The binder covered a largely helical surface of a TetR/AcrR family transcriptional regulator from Clostridiaceae, where tyrosines, threonines and aliphatic side chains lay beside a group of basic residues. It was a minibinder of 68 residues that met this surface with its second and third helices and the loop between them. All structures and binding outcomes described here came from computation, and none was measured.

Target sequence: MPKIIEGIEDKIFTSAFDLFSEHGYKNVDMKIIAKKSGIAVGTLYNYYPNKKTLFLNVFNKSWIDTFKKLDNIIYGNLNKQTKIKKFVQILYDEIYERKGMGKHLIRSSKFNNQEINIKQELLLRLKKIISIDEKDEELKCKYQIRLLQTILVTVITMMNEHPEEYEENIDYLSNYLWVIYENIEKY

Starting binder sequence: GRERFEALVREAERLLAIVRDEDVYVIVKDHLEAMKFTFEHVSGEEAERYLEELLELIIRILREAARR

Co-folded model of the target and the binder:
């Protein structure tokens, strides 16, 4: 006998994800999310006390599968240049899918009152790909943080400026990272 | 080279000073600071050229944001 796997939370998640991705945080309210979810707005408030809490949960939960994809690349048998390209490709695709939510990755500290900090999770994985010694000085840590920020902003910039050039955008970003990595000053 | 990069930075900073969109301002400010830091820690014409090209893209975004 099949088990019905339908939760109010899954309906809320899908509705909120689609609405936030399409219209951005500011242009979505709880009433519209409840309507799309097929529930009363009072019911929605029983699950999430406000829009900010709902957004953070949906945004953070949506990235869990992404981290699994990145881990498969990190621990896979690939050379470093290929790992960099796949890291960029995965980020590009995931930011593209989230459209109007993409800039929240760049400003994640403003919404970082939740258990999962997506920007920090990405940084941890970037550190493993770009081969930074954990016992190195603060300079390398600062460099890695700035590199991640550059990647995130550049992905969004290229989507806006060159929307039809997927492969060129990926190649440019991966080559950029590879060239920077090879030419970083050693101390 | 350094002269061109620094000229692009000055233009980006000029435009950033007049941008009214807070999201654009914060995002670009952080990115610009990251690019300035990276430029001081890399060497080679290819690395410098990539940084200059990215900065040119940022300037285009800032010009659109500043036209408001």
């Amino acid at each position: 006998m099949p088990k019905i796997i339908e939760g109010i939370e899954d309906k809320i998640f899908t509705s909120a994800f689609d609405l936030f991705s399409e219209h951005g945080y500011k242009n979505v309210d709880m009433k519209i999310i409840a309507k799309k979810s097929g529930i009363a707005v009072g019911t929605l408030y029983n699950y999430y006390p406000n829009k900010k809490t709902l957004f953070l949960n949906v945004f953070n939960k949506s990235w869990i599968d992404t981290f699994k994809k990145l881990d498969n690349i990190i621990y896979g048998n690939l050379n470093k240049q290929t790992k960099i390209k796949k890291f960029v490709q995965i980020l590009y695709d995931e930011i593209y899918e989230r459209k109007g939510m993409g800039k929240h990755l760049i400003r994640s500290s403003k919404f970082n009152n939740q258990e999962i900090n997506i920007k920090q999770e990405l940084l941890l994985r970037l550190k493993k790909i770009i081969s930074i010694d954990e016992k190195d000085e603060e300079l390398k840590c600062k460099y890695q943080i700035r590199l991640l920020q550059t990647i995130l902003v550049t992905v969004i910039t290229m989507m806006n400026e060159h929307p039809e050039e997927y492969e060129e955008n990926i190649d440019y970003l991966s080559n950029y990272l590879w060239v920077i990595y090879e030419n970083i000053e050693k101390y | 080279g350094r002269e061109r990069f620094e000229a692009l930075v000055r233009e980006a900073e000029r435009l950033l000073a007049i941008v009214r969109d807070e999201d654009v301002y914060v995002i670009v400010k952080d990115h610009l600071e990251a690019m300035k830091f990276t430029f001081e820690h890399v060497s080679g014409e290819e690395a410098e050229r990539y940084l200059e090209e990215l900065l040119e893209l940022i300037i285009r975004i800032l010009r659109e944001a500043a036209r408001r």

Each round made replacements in the parent sequence, the best binder up to that point, and was compared with it.

The first round introduced valine in place of Ala34, serine in place of Leu54 and histidine in place of Leu57, and was predicted to be deleterious. The original residues had rested against target Arg146, the Thr154/Tyr172/Tyr176 patch and Thr157, respectively. The variant could not be placed reliably, possibly because polar groups had displaced two hydrophobic interface residues.

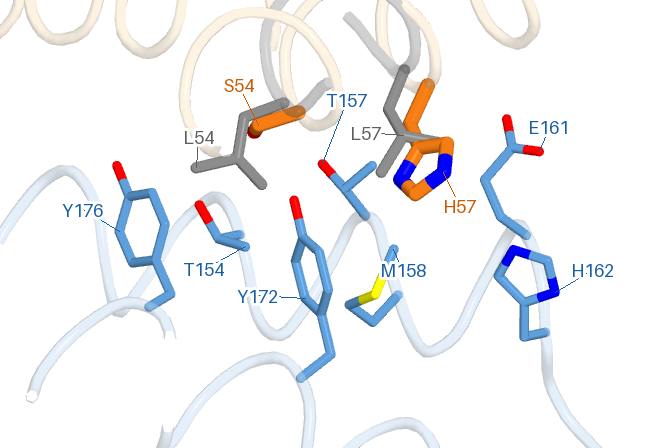
Histidine in place of Leu57 and serine in place of Leu54 near target Thr157, Tyr172 and Tyr176, with old side chains gray, new ones orange and target residues blue. Only one of the repeated predictions is pictured each time, with dashes for its possible hydrogen bonds; some don't hold up in repeat predictions, and the text doesn't count them.

Glutamate in place of Asp23, arginine in place of His41 and serine in place of Ala47 together ranked lower. All three original residues had only grazed the target, and the variant's position was uncertain, so the contacts offered no explanation.

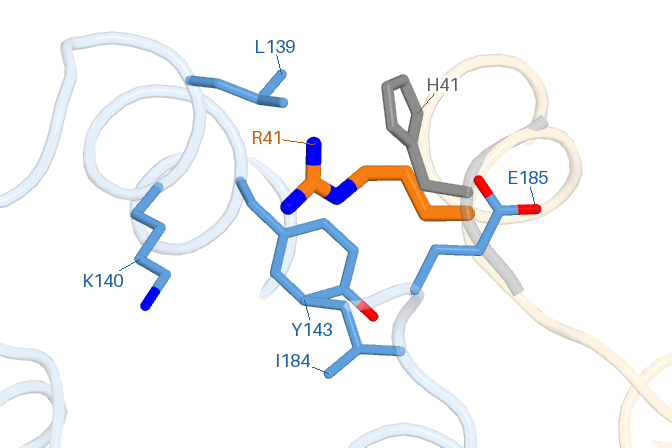
Arginine in place of His41, overlaid on the earlier pose, near target Leu139, Tyr143 and Ile184.

Glutamine in place of Asp23, tested alone, was expected to hurt, and gave no dependable model of the complex. Although the aspartate had merely brushed target Arg107, its negative charge may have mattered near that basic residue.

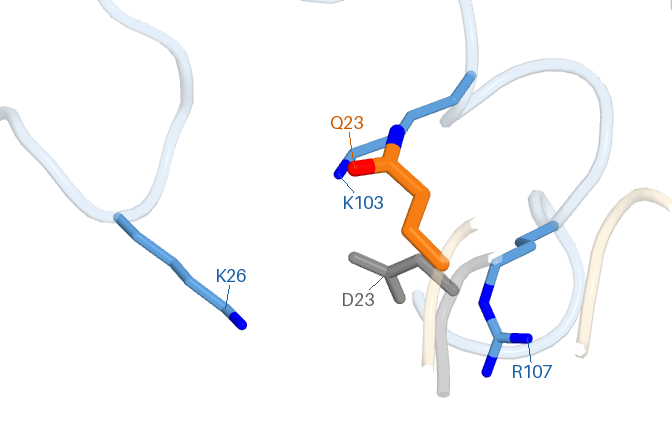
Glutamine in place of Asp23, overlaid on the earlier pose, with target Lys26, Lys103 and Arg107.

In the fourth round, glutamine in place of Ile58 was predicted to boost binding. The isoleucine had made no persistent target contact, whereas the glutamine hydrogen-bonded to target Thr157, suggesting that its amide supplied a partner for the threonine hydroxyl. Binder Ser43 also met target Glu185. The replacement was carried forward.

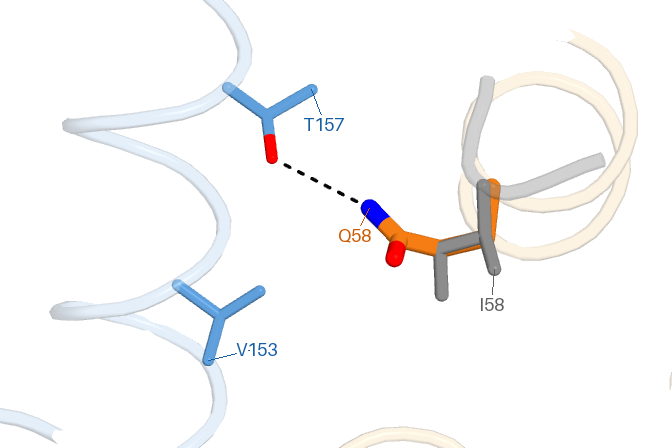
Glutamine in place of Ile58, with target Val153 and Thr157.

Aspartate in place of Val26 and phenylalanine in place of His31 scored above the parent sequence, and both were kept. The phenylalanine lay against target Thr150 and Val153, as the histidine had, and its nonpolar ring may have suited their methyl groups better. Neither residue at position 26 held a steady contact, but the two effects could not be separated.

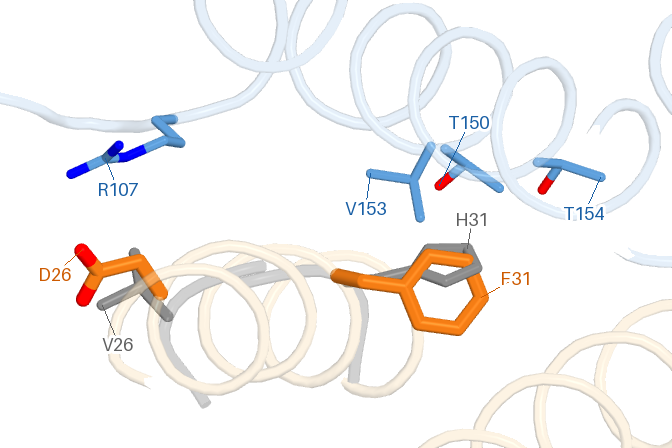
Phenylalanine in place of His31 and aspartate in place of Val26, with target Arg107, Thr150 and Val153.

Glutamine in place of Asp23, now with serine in place of Glu53, was predicted to be strongly deleterious. By this stage Asp23 formed salt bridges with target Lys103 and Arg107, while Glu53 hydrogen-bonded to target Tyr172. No reliable complex emerged, plausibly because an amide could not pair by charge and serine was too short to reach the tyrosine.

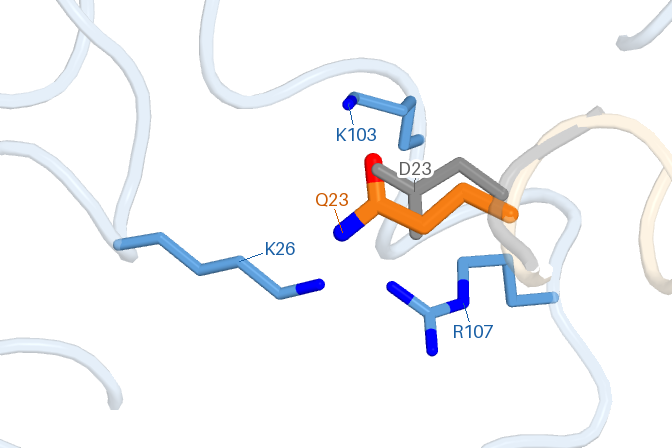
Glutamine in place of Asp23, superimposed on the earlier pose, near target Lys103 and Arg107.

Alanine in place of Glu46, tyrosine in place of Leu51 and alanine in place of Leu54 ranked far lower. Glu46 had touched target Val179, and both leucines had leaned on target Tyr176. Enlarging one leucine while shortening the other may have spoiled that fit, though the new arrangement was unresolved.

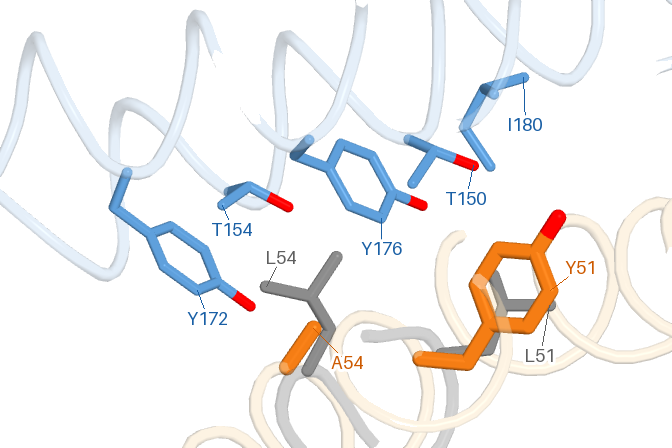
Alanine in place of Leu54 and tyrosine in place of Leu51, near target Thr154, Tyr172, Tyr176 and Ile180.

The eighth round, with aspartate in place of Ala34, proline in place of Ser43 and glutamate in place of Arg60, was predicted to be beneficial. Asp34 retained the alanine's contact with target Arg146, and added a salt bridge to it and a hydrogen bond to target Gln149. Pro43, like the serine, skimmed target Asn183, and Glu60 lost the arginine's faint contact with target His162. Elsewhere, binder Asp26 settled against target Arg107, while binder Thr38 and Leu51 eased away from target Ile180. The new ion pair was a plausible cause, though it was not tested alone. All three replacements entered the parent sequence.

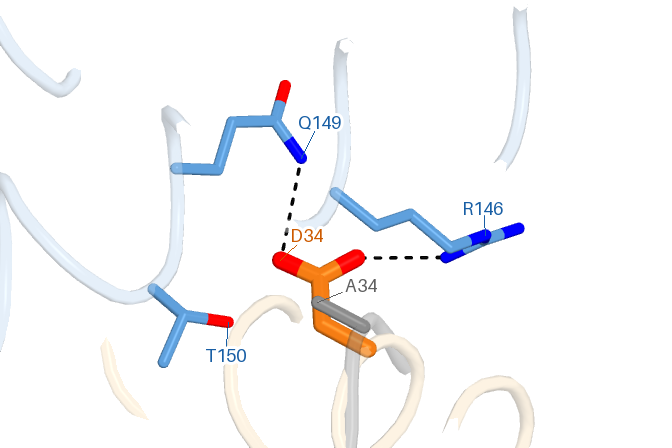
Aspartate in place of Ala34, with target Arg146, Gln149 and Thr150.

Lysine in place of Glu64 was predicted to be neutral and was not kept. It turned a like-charge encounter with target Glu161 into a salt bridge, but near the binder's end, water may have screened both interactions.

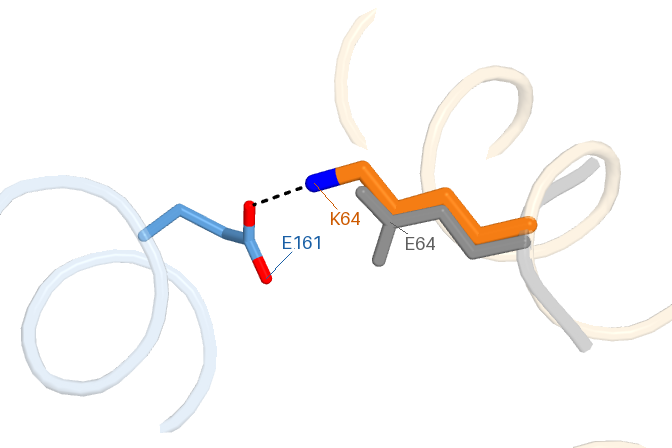
Lysine in place of Glu64, with target Glu161.

Tyrosine in place of Glu46 and serine in place of Gln58 were expected to hurt considerably, and left the binder without a settled position. A bulky ring may have fitted poorly beside target Val179, and serine probably could not reproduce the glutamine's hydrogen bond to target Thr157.

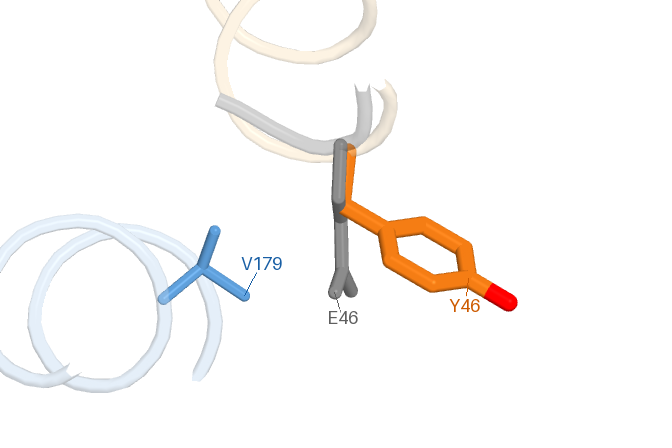
Tyrosine in place of Glu46, with target Val179.

The combination of serine in place of Pro43, leucine in place of Tyr50 and isoleucine in place of Leu51 scored far below the parent sequence. Tyr50 had spanned target Tyr172, Asn175, Tyr176 and Val179, with Leu51 also against Tyr176. Reshaping both neighbors may have disturbed this patch, but no trustworthy model showed how.

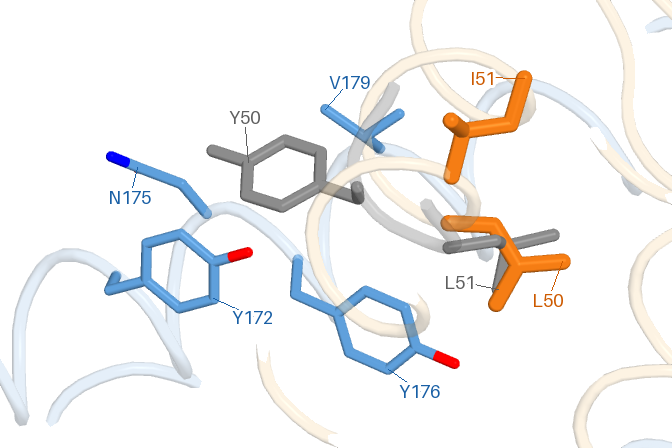
Leucine in place of Tyr50 and isoleucine in place of Leu51, overlaid on the earlier pose, near target Tyr172, Tyr176 and Val179.

Glycine in place of Phe37, serine in place of Ala47 and methionine in place of Gln58 were predicted to diminish binding sharply. Glycine removed a ring that had covered target Leu139, Lys142, Tyr143 and Arg146, and could have loosened the helix, while methionine lacked the amide that had engaged target Thr157. The binder's placement became doubtful.

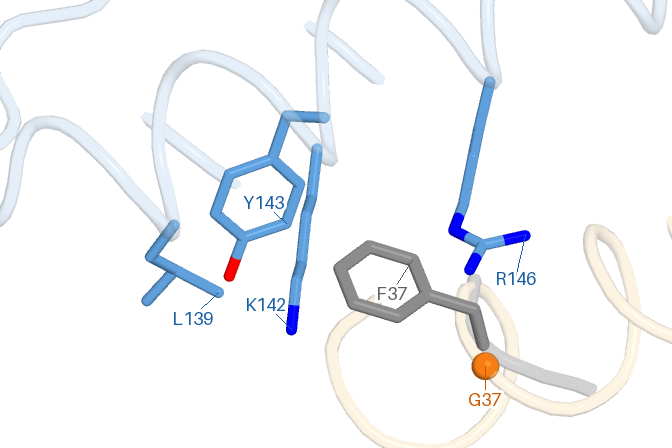
Glycine in place of Phe37, superimposed on the earlier pose, with target Leu139, Lys142, Tyr143 and Arg146.

With lysine in place of Glu33, leucine in place of Phe37 and arginine in place of Thr38, the design ranked much lower. It gave up the same aromatic ring and brought positive charge toward target Arg146, which Glu33 had lightly touched. Either change might have accounted for the lack of a credible complex.

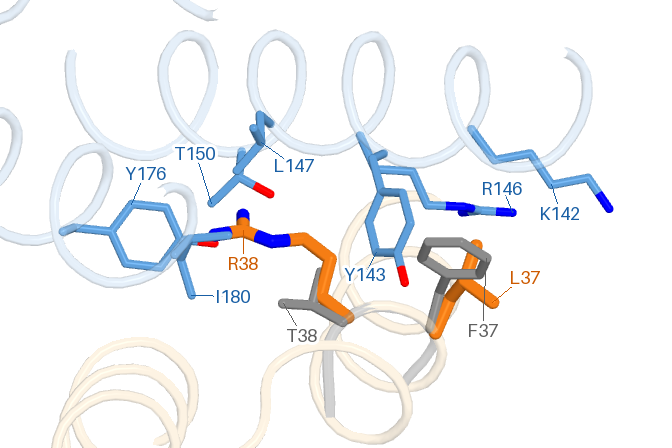
Leucine in place of Phe37 and arginine in place of Thr38, overlaid on the earlier pose, near target Tyr143, Arg146 and Tyr176.

Leucine in place of Glu33 and aspartate in place of Gly44 were predicted to be highly deleterious. The parent's sparse contacts at these positions did not explain this, and the variant could not be positioned with confidence. The loop may have needed glycine's flexibility, or target Arg146 a nearby acid.

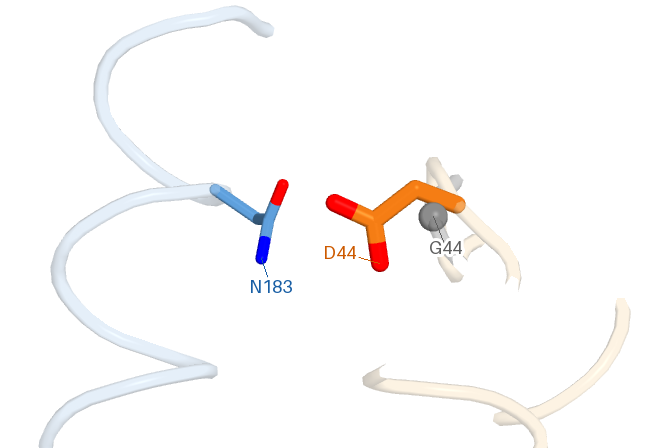
Aspartate in place of Gly44, with target Asn183.

Valine in place of Asp26, serine in place of Pro43 and leucine in place of Tyr50 scored well below the parent sequence. Valine forfeited the salt bridge that Asp26 now made with target Arg107, a possible source of the decline. Ser43 gained a main-chain hydrogen bond with target Asn183. Leu50 lost target Asn175 but kept Tyr172, Tyr176 and Val179, adding a backbone hydrogen bond to Tyr172.

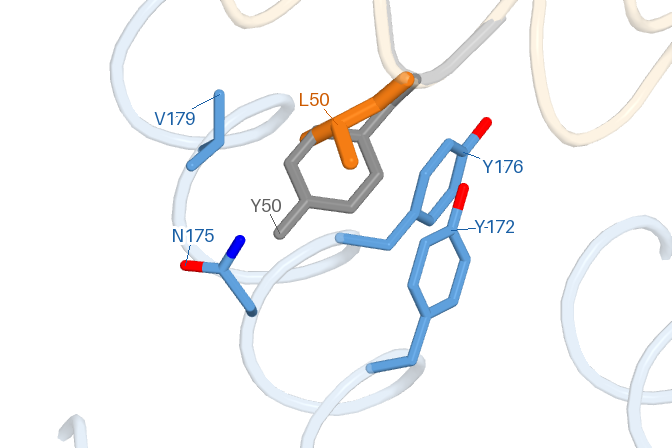
Leucine in place of Tyr50, with target Tyr172, Asn175, Tyr176 and Val179.

Arginine in place of His41, paired with leucine in place of Tyr50, was expected to hurt. The arginine preserved the histidine's packing and backbone hydrogen bond with target Tyr143, and Leu50 behaved as before. Binder Phe37 lost target Lys142 and binder Val42 lost target Tyr143, but other contacts formed, leaving the cause unclear.

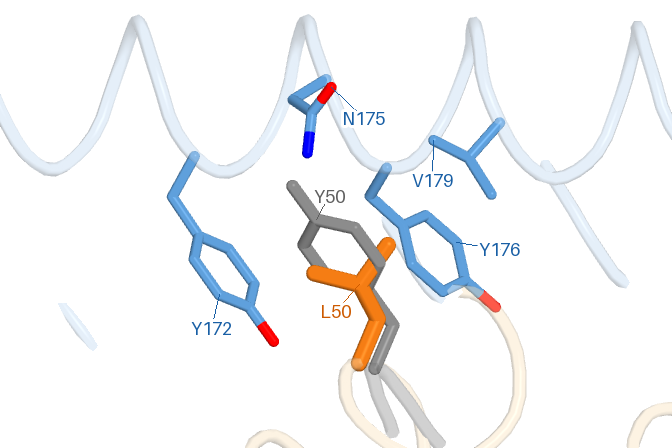
Leucine in place of Tyr50, near target Tyr172, Tyr176 and Val179.

Lysine in place of Asp26, isoleucine in place of Phe31 and tyrosine in place of Leu57 were predicted to diminish binding greatly. The charge reversal removed the salt bridge to target Arg107 and may have introduced repulsion. Ile31 still met target Thr150 and Val153, whereas Tyr57 left target Thr157 for Met158 and His162.

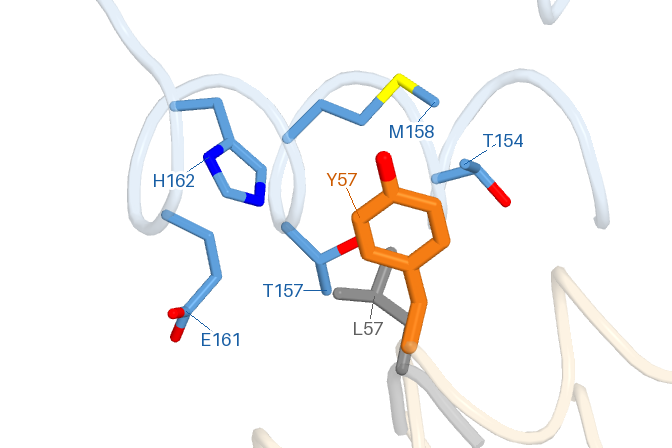
Tyrosine in place of Leu57, near target Thr157, Met158 and His162.

Leucine in place of Thr38, leucine in place of Tyr50 and alanine in place of Ile61 ranked higher and were retained. The threonine had only skirted target Tyr176 and Ile180, but Leu38 lay against target Arg146, perhaps covering its aliphatic stem. Leu50 repeated its earlier contacts, and Ala61 kept target Glu161 while losing Thr157. Because Leu50 had also appeared in three lower-ranking variants, its effect evidently could not be judged apart from its companions.

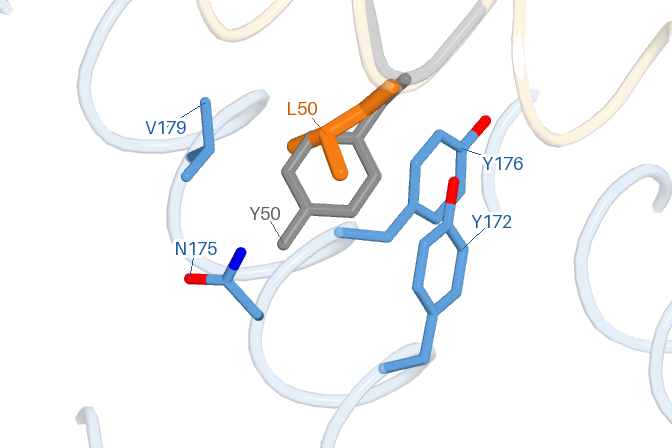
Leucine in place of Tyr50, beside target Tyr172, Asn175, Tyr176 and Val179.

This design was the best overall, ranking far above the starting binder with a confidently predicted interface.

Final binder sequence: GRERFEALVREAERLLAIVRDEDVYDIVKDFLEDMKFLFEHVPGEEAERLLEELLELQIEALREAARR

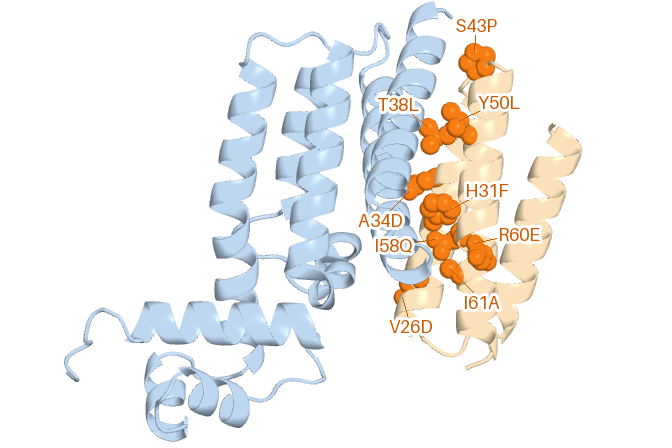
The final complex, with the target pale blue, the binder pale orange and side chains differing from the start as orange spheres.

The predictions favored acidic binder residues opposite the target's basic ones: Asp23 facing Lys103 and Arg107, Asp26 facing Arg107 and Lys110, and Asp34 facing Arg146. They also favored hydrophobic cover, with binder Ile27 and Phe31 over target Val153, Phe37 and Leu38 around target Arg146, and leucines at 50, 51 and 54 against target Tyr176. Binder Gln58 and Glu53 supplied hydrogen bonds to target Thr157 and Tyr172, while reversing the charge at 64 brought no predicted gain.

The changes to avoid were removing the negative charge at 23 or 26, adding positive charge near target Arg146, shrinking Phe37 or Leu54, and giving up the amide at 58. Apart from the replacements of Asp23 and Ile58 and the one at position 64, these preferences rested on combined changes or modelled contacts, so the contribution of each position remained an inference.